# Mutations in an antibody Fv against ribosome-binding factor A

The target is ribosome-binding factor A from Psychromonas ingrahamii.

Target sequence: MAKEYSRTSRVSQQVQKELARILQQEVKDPRIGMVTISGVDVTRDLAYAKVFVTFLTVGDQTNDESLEGLNAAAGYIRRLLGKAMRLRIVPEVRFCFDSTLTEGLRISELVSGAVKADKTKLAASGRTEEDED

Starting Fv, numbered sequentially along each chain: VH: EVQLVESGGGLVQPGRSLRLSCAASGFDIDDYIMNWVRQAPGKGLEWVSGIAGGEGSTSYADSVQGRFTISRDNGKNSLYLQMNSLRAEDTALYFCAKRSGDGDGYYGMDVWGQGTMVTVSS VL: QSELTQPRSVSGSPGQSVTISCTGSSSNIGGGYLVHWYQQHPGKAPKLLISGDSNRASGVPDRFSGSKSGNTASLTISGLQAEDEADYYCQSYDDSLSAKVFGTGTDVTVL

Folding the sequences together gives this model.
């Protein structure tokens, strides 16, 4: 049984749970909009966590602008995470845009204009990588 | 006083093994990520390996993966690097270093030892 | 390729400012990983100067400042003093290598 994989999976899940709460409750920057965490990938030494996000964009705001806003708040978010996790070691988190869902929807809209498409098969592979540790 | 002291370096032939030690005082290594970083003579810094405290796992640079093993002994508050199958390019001053405290937004290596020299030569 | 690129040397007169660049790629600095800076005097261990892109470590004078944009981080030493003559290294993390990576190092000379 691979204890190392089980340990990184537990930290990934806890990071995701705590960040979801923090982003919902503590981050009030209108530039960021609505953020959803689709996955977390933690390094084996627990030093780093890559956090995949999607945005519900409002008005003229682009995903890149929302990600810039999120990264501008990243120091504040990292401090809140440190207090919330109660683990001795908190990974350095960084945010990445998860384009798999958005790209799948864009391709479906193009295909639906001429032919119906299978949306769920096109985008699925990217979201499962963060749990493979 | 917070301090790290490396030992165990020396002159060794290629293919042989050496074990480095790093004694920590003033803090508990079990609370932090600990690292080995090396510096070949006249060259820059190179990260070698890391280990998380608690139930944390280890990580290694590709150049040492499978040859070096990082470990710790919480009872002795000490970090170790077992170096097997040594090569000439492993010749370097080896530092242990502590990542700064969790939850305060830092992540740099804030405490370093003075290093222990490893020379791999025929 | 796996290193962060720094100029080999920079120099300045006392009281002037120098800036050291640290250029990476999208797999490290450009991917959003934090950058730290270390000072190393000859024969001494590295000392943390800047952590988390711009946060000065305890006891570091405010003439040292760090910034980051895109693939490049910068360390600026304003009001250069004789004791600032040392080697300087940046450090980040690289996704593609799954490893911490250091810059190539910069020798700062005070004229």

All structures and binding changes described here are computational predictions, not experimental observations.

## Design 1

Heavy Arg99Val + heavy Asp104Gln is predicted to bind far worse than the starting Fv, which remains the running best. Heavy Arg99, in CDR-H3, hydrogen-bonds to the backbone of target Ala47 and Val90, whereas heavy Asp104 only grazes target Arg79. The mutant cannot be placed reliably on the target. Valine has no side-chain donor to replace those bonds, making it the likelier cause.

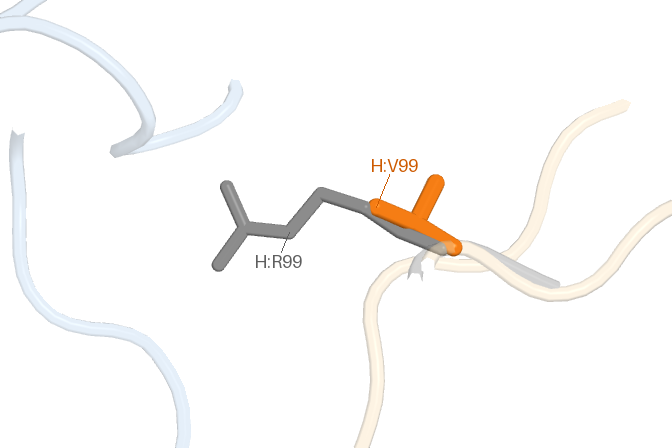
Heavy Arg99Val, with the old binder overlaid on the new pose, the old side chain gray and the new orange; target residues, blue in other close-ups, are too distant to appear. In every panel, a dashed line is a polar contact in that particular model; some don't hold up in repeat predictions, and the text doesn't count them.

## Design 2

Heavy Ala52Val + heavy Ser57Asp + heavy Arg99Tyr gives a large predicted loss. No dependable binding geometry emerges. Besides removing the arginine, the mutations enlarge a residue resting against target Leu46 and add a carboxylate where serine lay near target Glu4, Arg44 and Asp45. Lost hydrogen bonds, crowding and charge repulsion could all contribute.

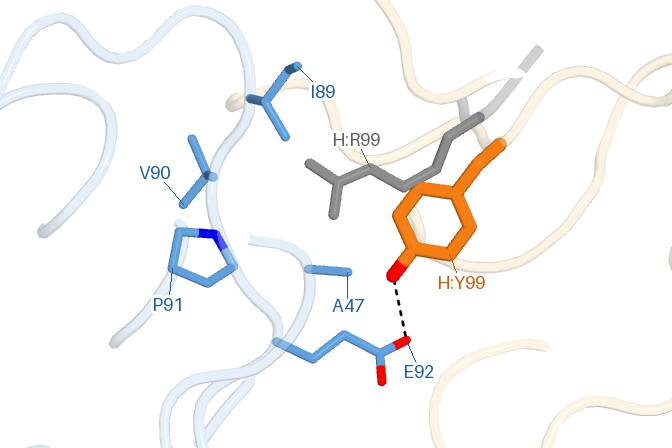
Heavy Arg99Tyr with target Ala47, Ile89, Val90, Pro91 and Glu92.

## Design 3

Heavy Asp30Glu + heavy Gly103Glu leaves predicted binding about the same and is not kept. Both positions stay peripheral, with heavy Glu30 brushing target Arg88 and heavy Glu103 brushing target Arg79. Neither acid forms a salt bridge. Elsewhere, heavy Glu55 gains one with target Arg7, and heavy Tyr107 loses its packing against target Pro91.

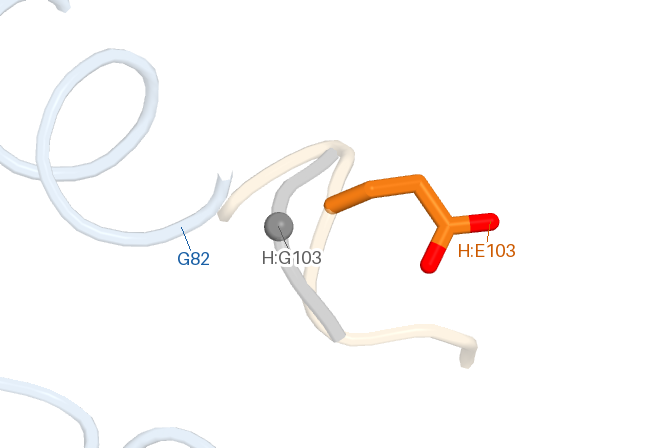
Heavy Gly103Glu with target Gly82.

## Design 4

With heavy Ile33Met + heavy Ser59Arg + heavy Asp104Trp, the Fv is predicted to bind far worse. In the running best, heavy Ile33 sits against target Ala47 and Ile89, and heavy Ser59 hydrogen-bonds to target Asp45. Longer or bulkier side chains may not fit, but the mutant's placement is too uncertain to show which is responsible.

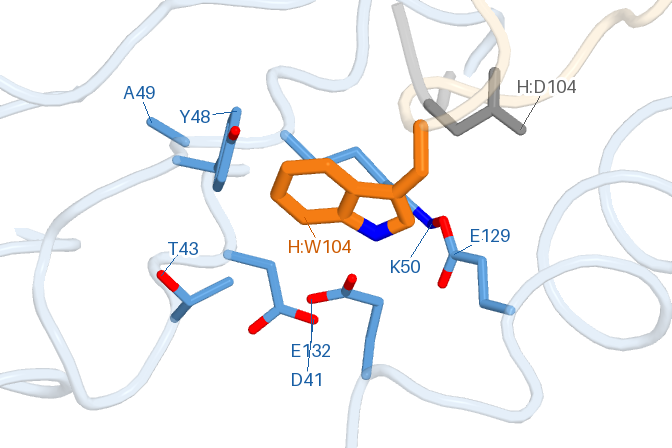
Heavy Asp104Trp, with the old binder overlaid on the new pose, near target residues including Asp41, Thr43, Tyr48 and Lys50.

## Design 5

Heavy Asp104Gly + light Gly31Ala is predicted to bind better and becomes the running best. The contacts do not explain why. Heavy position 104 still only grazes target Arg79, light position 31 keeps its backbone hydrogen bond to target Arg94, and light Asp95 loses a salt bridge to target Lys50. Glycine may relax CDR-H3, or alanine may steady CDR-L1.

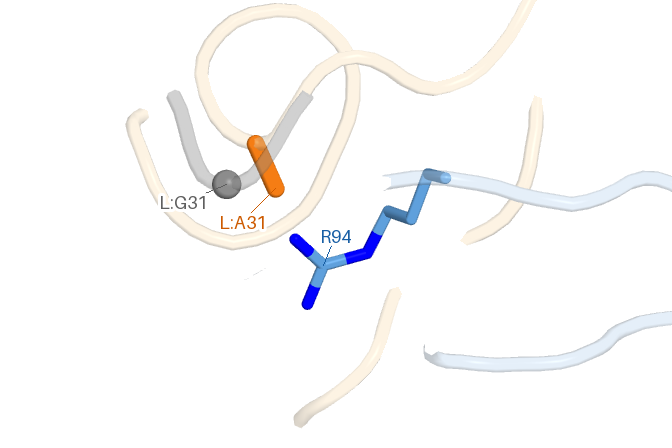
Light Gly31Ala with target Arg94.

## Design 6

Heavy Tyr106His + light Tyr33Trp + light Asn55Tyr brings a slight predicted gain, and all three mutations are carried forward. Light Tyr33 lies against target Tyr48 and Arg94, hydrogen-bonding to the latter. Tryptophan gives up that bond but extends the packing to target Lys50 and Glu92, while light Ala31 now rests against target Arg94. Heavy position 106 loses a faint contact with target Arg79 as light Tyr55 acquires one. Broader coverage of the target's strands by the indole is a plausible explanation, though it is not isolated.

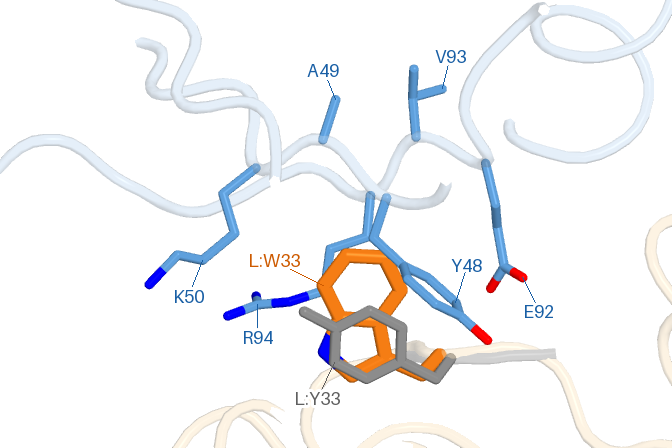
Light Tyr33Trp with target Tyr48, Ala49, Lys50, Glu92, Val93 and Arg94.

## Design 7

Heavy Gly53Pro + light Lys100Arg makes no appreciable difference to predicted binding, so design 6 stands. Heavy Pro53 retains the backbone hydrogen bond to target Arg7 and adds contact with target Ile89. Light Arg100 reproduces the lysine's salt bridge to target Asp45 and its packing against target Tyr48, suggesting that either long cation suits this spot.

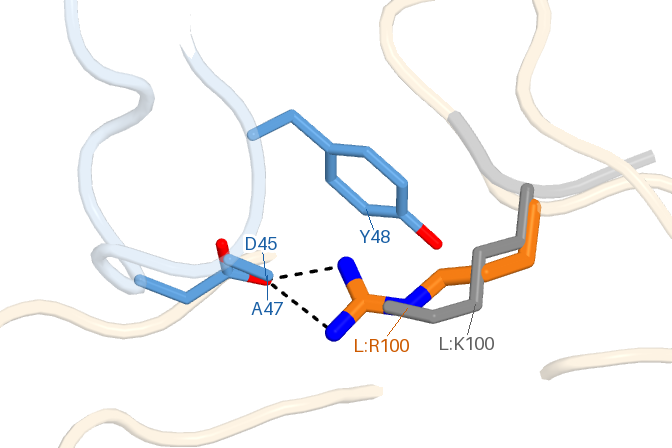
Light Lys100Arg with target Asp45, Ala47 and Tyr48.

## Design 8

For heavy Arg99Phe + heavy Tyr107His + light Leu34Tyr, the predicted loss is large. The Fv shifts on the target, and heavy Phe99 merely skims target Tyr48, without the arginine's bonds to the backbone. Heavy His107 leaves target Pro91 but hydrogen-bonds to target Arg78 and the Val90 backbone. Light Tyr34 holds target Glu92 but loses the leucine's contact with target Arg78. Designs 1 and 2 point to the missing arginine as the main suspect.

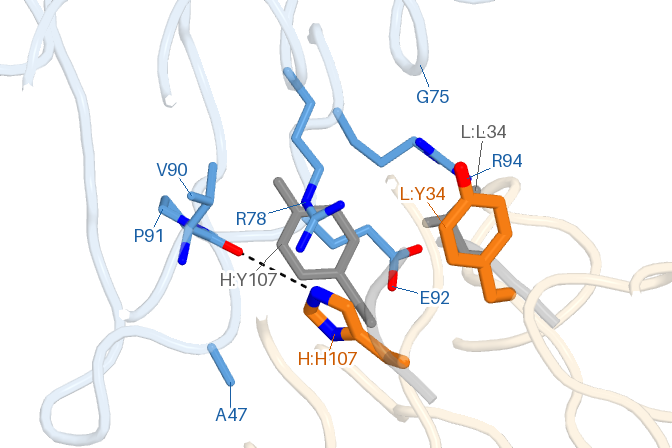
Heavy Tyr107His + light Leu34Tyr with target residues including Arg78, Val90, Pro91 and Glu92.

## Design 9

Light Ala31Gly + light Leu34Glu is predicted to bind worse than the running best. Light Leu34 lies against both target Arg78 and Glu92. Glutamate forms a salt bridge with the first but brings negative charge close to the second, so a neutral side chain may suit this mixed pair better. Target Arg94 also loses its hydrogen bond and packing with light position 31, along with its salt bridge to light Asp95.

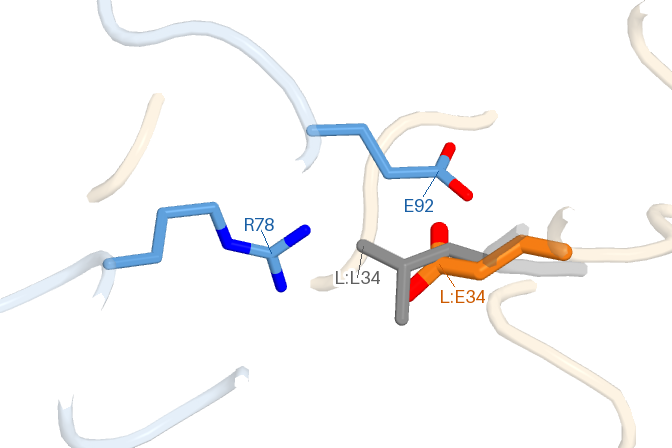
Light Leu34Glu with target Arg78 and Glu92.

## Design 10

Heavy Ile29Leu + light Ala31Gly is predicted to bind about as well as the running best, which is retained. Heavy position 29 has no persistent target contact with either residue. Light Gly31 loses the packing against target Arg94 but here keeps the backbone hydrogen bond. The alanine methyl thus seems dispensable, which indirectly implicates light Leu34Glu in design 9 and heavy Asp104Gly in design 5.

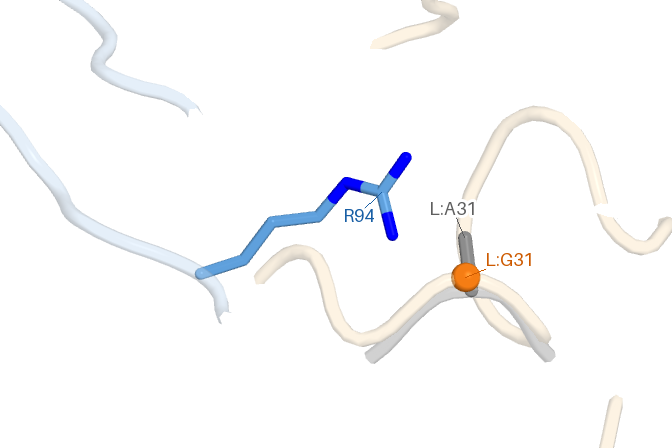
Light Ala31Gly with target Arg94.

## Design 11

Heavy Gly53Pro + heavy Tyr107His produces a predicted loss. Proline keeps the bond to target Arg7 and adds packing against target Arg88 and Ile89. Heavy Tyr107 covers target Pro91 and Glu92, whereas histidine reaches only Glu92 and makes no compensating hydrogen bond here. Because the proline is tolerated in design 7, histidine is the likelier cause, although heavy Asp31 also loses packing against target Arg88.

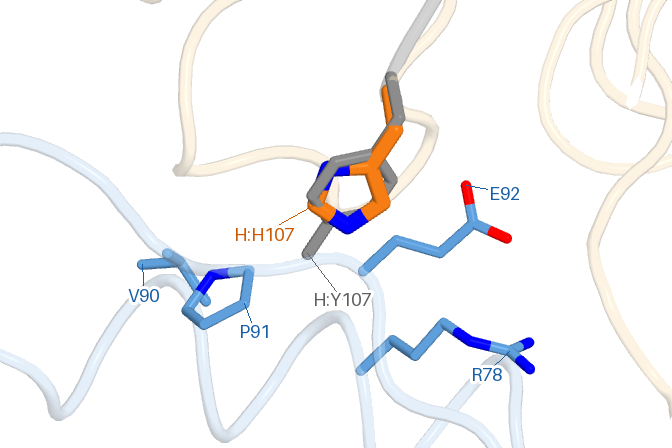
Heavy Tyr107His with target Arg78, Val90, Pro91 and Glu92.

## Design 12

Heavy Gly104Asp + light Trp33Tyr + light Leu34Glu is predicted to bind far worse. Light Tyr33 recovers its hydrogen bond to target Arg94 but no longer covers target Lys50 and Glu92. Light Glu34 again pairs with target Arg78 while sitting near the like charge of Glu92, and heavy position 104 stays marginal to target Arg79. The predicted loss exceeds that of design 9, consistent with the reversions adding to the glutamate's cost.

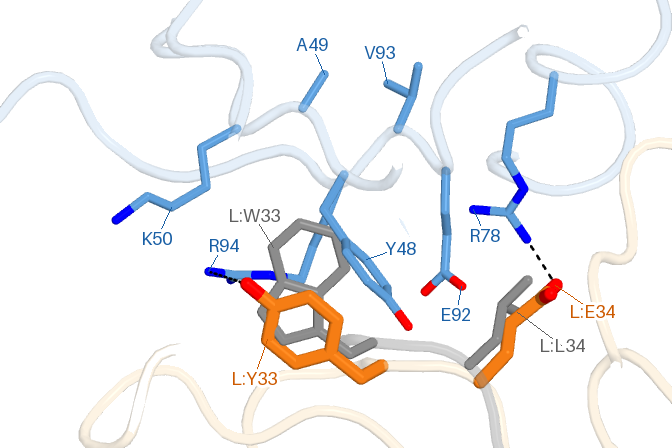
Light Trp33Tyr + light Leu34Glu with target residues including Tyr48, Lys50, Arg78, Glu92 and Arg94.

## Design 13

With heavy Gly56Asp + light Asp95Leu, predicted binding is worse. Heavy Asp56 forms a salt bridge with target Arg7, which the glycine hardly reaches, and contacts target Lys3 and Glu4. Light Leu95 forfeits the salt bridge to target Arg94 and instead meets Arg127, Asp131, Glu132 and Asp133 at the target's C-terminus. Trading an ion pair for a hydrophobic group among charges may outweigh the added contacts.

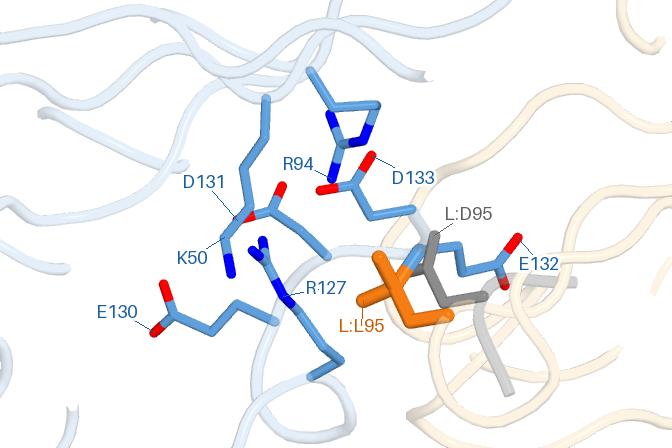
Light Asp95Leu with target Lys50, Arg94, Arg127 and Glu130 through Asp133.

## Design 14

Heavy Gly56Asp + heavy Asp102Glu results in a slight predicted loss. This time heavy Asp56 only brushes target Ser6, Thr8 and Arg44, so its earlier salt bridge is not reproduced. Heavy Glu102 lies against target Arg88 and Val90 but lacks the aspartate's hydrogen bond to the Val90 backbone. With other contacts rearranging too, the small difference has no clear cause.

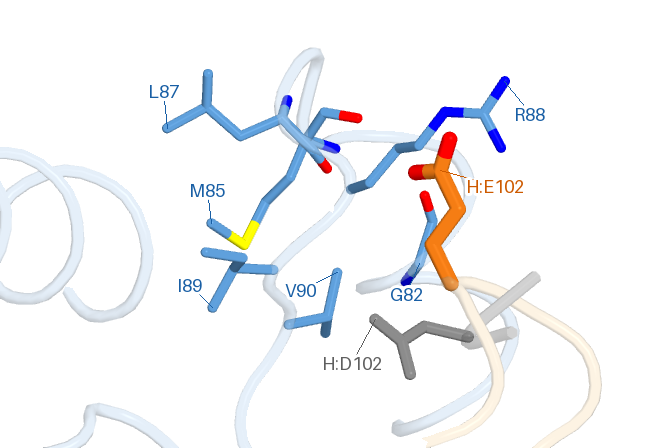
Heavy Asp102Glu with target Gly82, Met85 and Leu87 through Val90.

## Design 15

Heavy Gly54Tyr + heavy Asp102Val leaves predicted binding essentially unchanged, and design 6 remains the running best. Where glycine scarcely meets target Arg7, heavy Tyr54 spreads over target Arg7, Leu46, Arg88 and Ile89. Heavy Val102 contacts target Gly82 and Val90 without the aspartate's hydrogen bond. Packing by heavy Asp31, Ala52 and Glu55 is reduced, so the new contacts may simply offset lost ones.

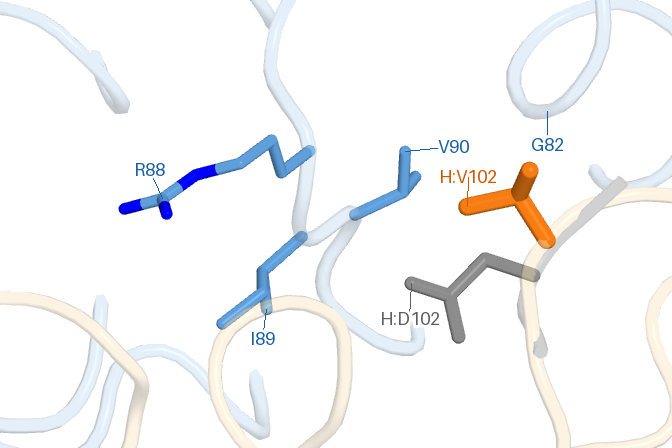
Heavy Asp102Val with target Gly82, Arg88, Ile89 and Val90.

## Design 16

Heavy Ile51Thr + heavy Tyr107Lys is predicted to bind slightly better and becomes the running best. Heavy Lys107 gives up the tyrosine's packing against target Pro91, stays against target Glu92 and hydrogen-bonds to the target Val90 backbone. A flexible cation plausibly suits a site offering a carbonyl and a nearby acid. Heavy Thr51 loses a glancing contact with target Asp45, and an indirect contribution from it cannot be excluded.

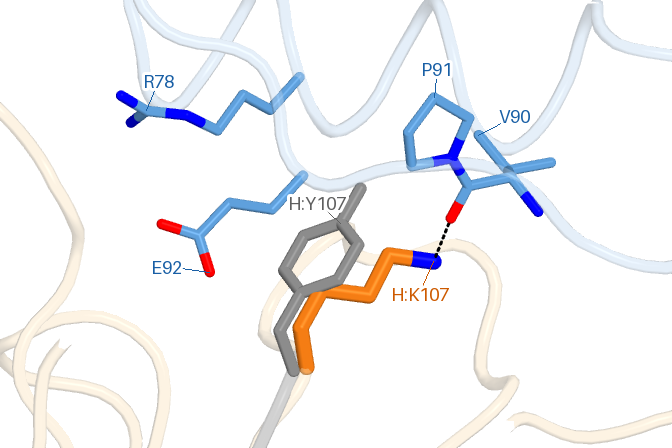
Heavy Tyr107Lys with target Arg78, Val90, Pro91 and Glu92.

## Design 17

Heavy Ser57Ile + heavy Arg99Phe gives a large predicted loss and is not kept. No trustworthy arrangement of the complex is found. Heavy Ser57 has only faint contacts with target Glu4, Arg7, Arg44 and Asp45, so removal of the arginine's bonds to target Ala47 and Val90 is again the more probable cause.

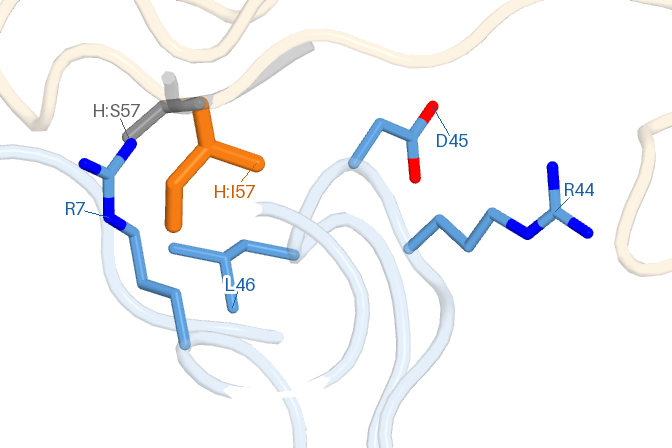
Heavy Ser57Ile, with the old binder overlaid on the new pose, beside target Arg7, Arg44, Asp45 and Leu46.

## Final design

Design 16 is the overall best. It is predicted to bind far better than the starting Fv, with a confidently modelled interface. It carries heavy Ile51Thr + Asp104Gly + Tyr106His + Tyr107Lys and light Gly31Ala + Tyr33Trp + Asn55Tyr.

Final sequence: VH: EVQLVESGGGLVQPGRSLRLSCAASGFDIDDYIMNWVRQAPGKGLEWVSGTAGGEGSTSYADSVQGRFTISRDNGKNSLYLQMNSLRAEDTALYFCAKRSGDGGGHKGMDVWGQGTMVTVSS VL: QSELTQPRSVSGSPGQSVTISCTGSSSNIGAGWLVHWYQQHPGKAPKLLISGDSYRASGVPDRFSGSKSGNTASLTISGLQAEDEADYYCQSYDDSLSAKVFGTGTDVTVL

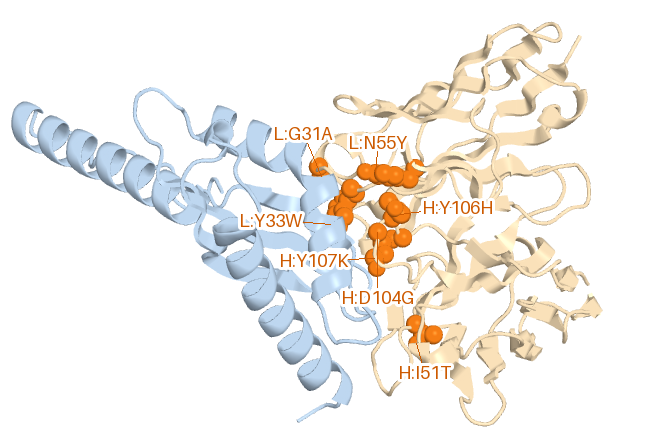
The final complex, with the target pale blue, the binder pale orange and side chains that differ from the start as orange spheres.

## What the target wants from a binder

The predictions most consistently favor arginine at heavy position 99, bonding to the backbone of target Ala47 and Val90. Every design with valine, tyrosine or phenylalanine there shows a large predicted loss, although each carries other mutations. At heavy position 107, lysine or tyrosine against target Glu92 appears preferable to histidine. Glycine appears preferable to aspartate at heavy position 104, for reasons the contacts do not reveal.

On the light chain, the predictions favor a broad aromatic at position 33, covering target Tyr48, Lys50, Glu92 and Arg94, and leucine at position 34, against target Arg78 and Glu92. They also favor aspartate at light position 95 to pair with target Arg94. Light position 31 accepts glycine or alanine, and light position 100 accepts lysine or arginine.

Along the target's loops, the favored designs retain hydrophobic heavy Ile33 against target Ala47 and Ile89, small heavy Ala52 against target Leu46, and polar heavy Ser59 at target Asp45. Since mutations come in groups, each preference is an inference. The predictions argue against replacing heavy Arg99, enlarging these loop-facing residues, placing an acid at light position 34 or making light position 95 hydrophobic. Extra contacts around CDR-H2 do not reliably bring a predicted gain.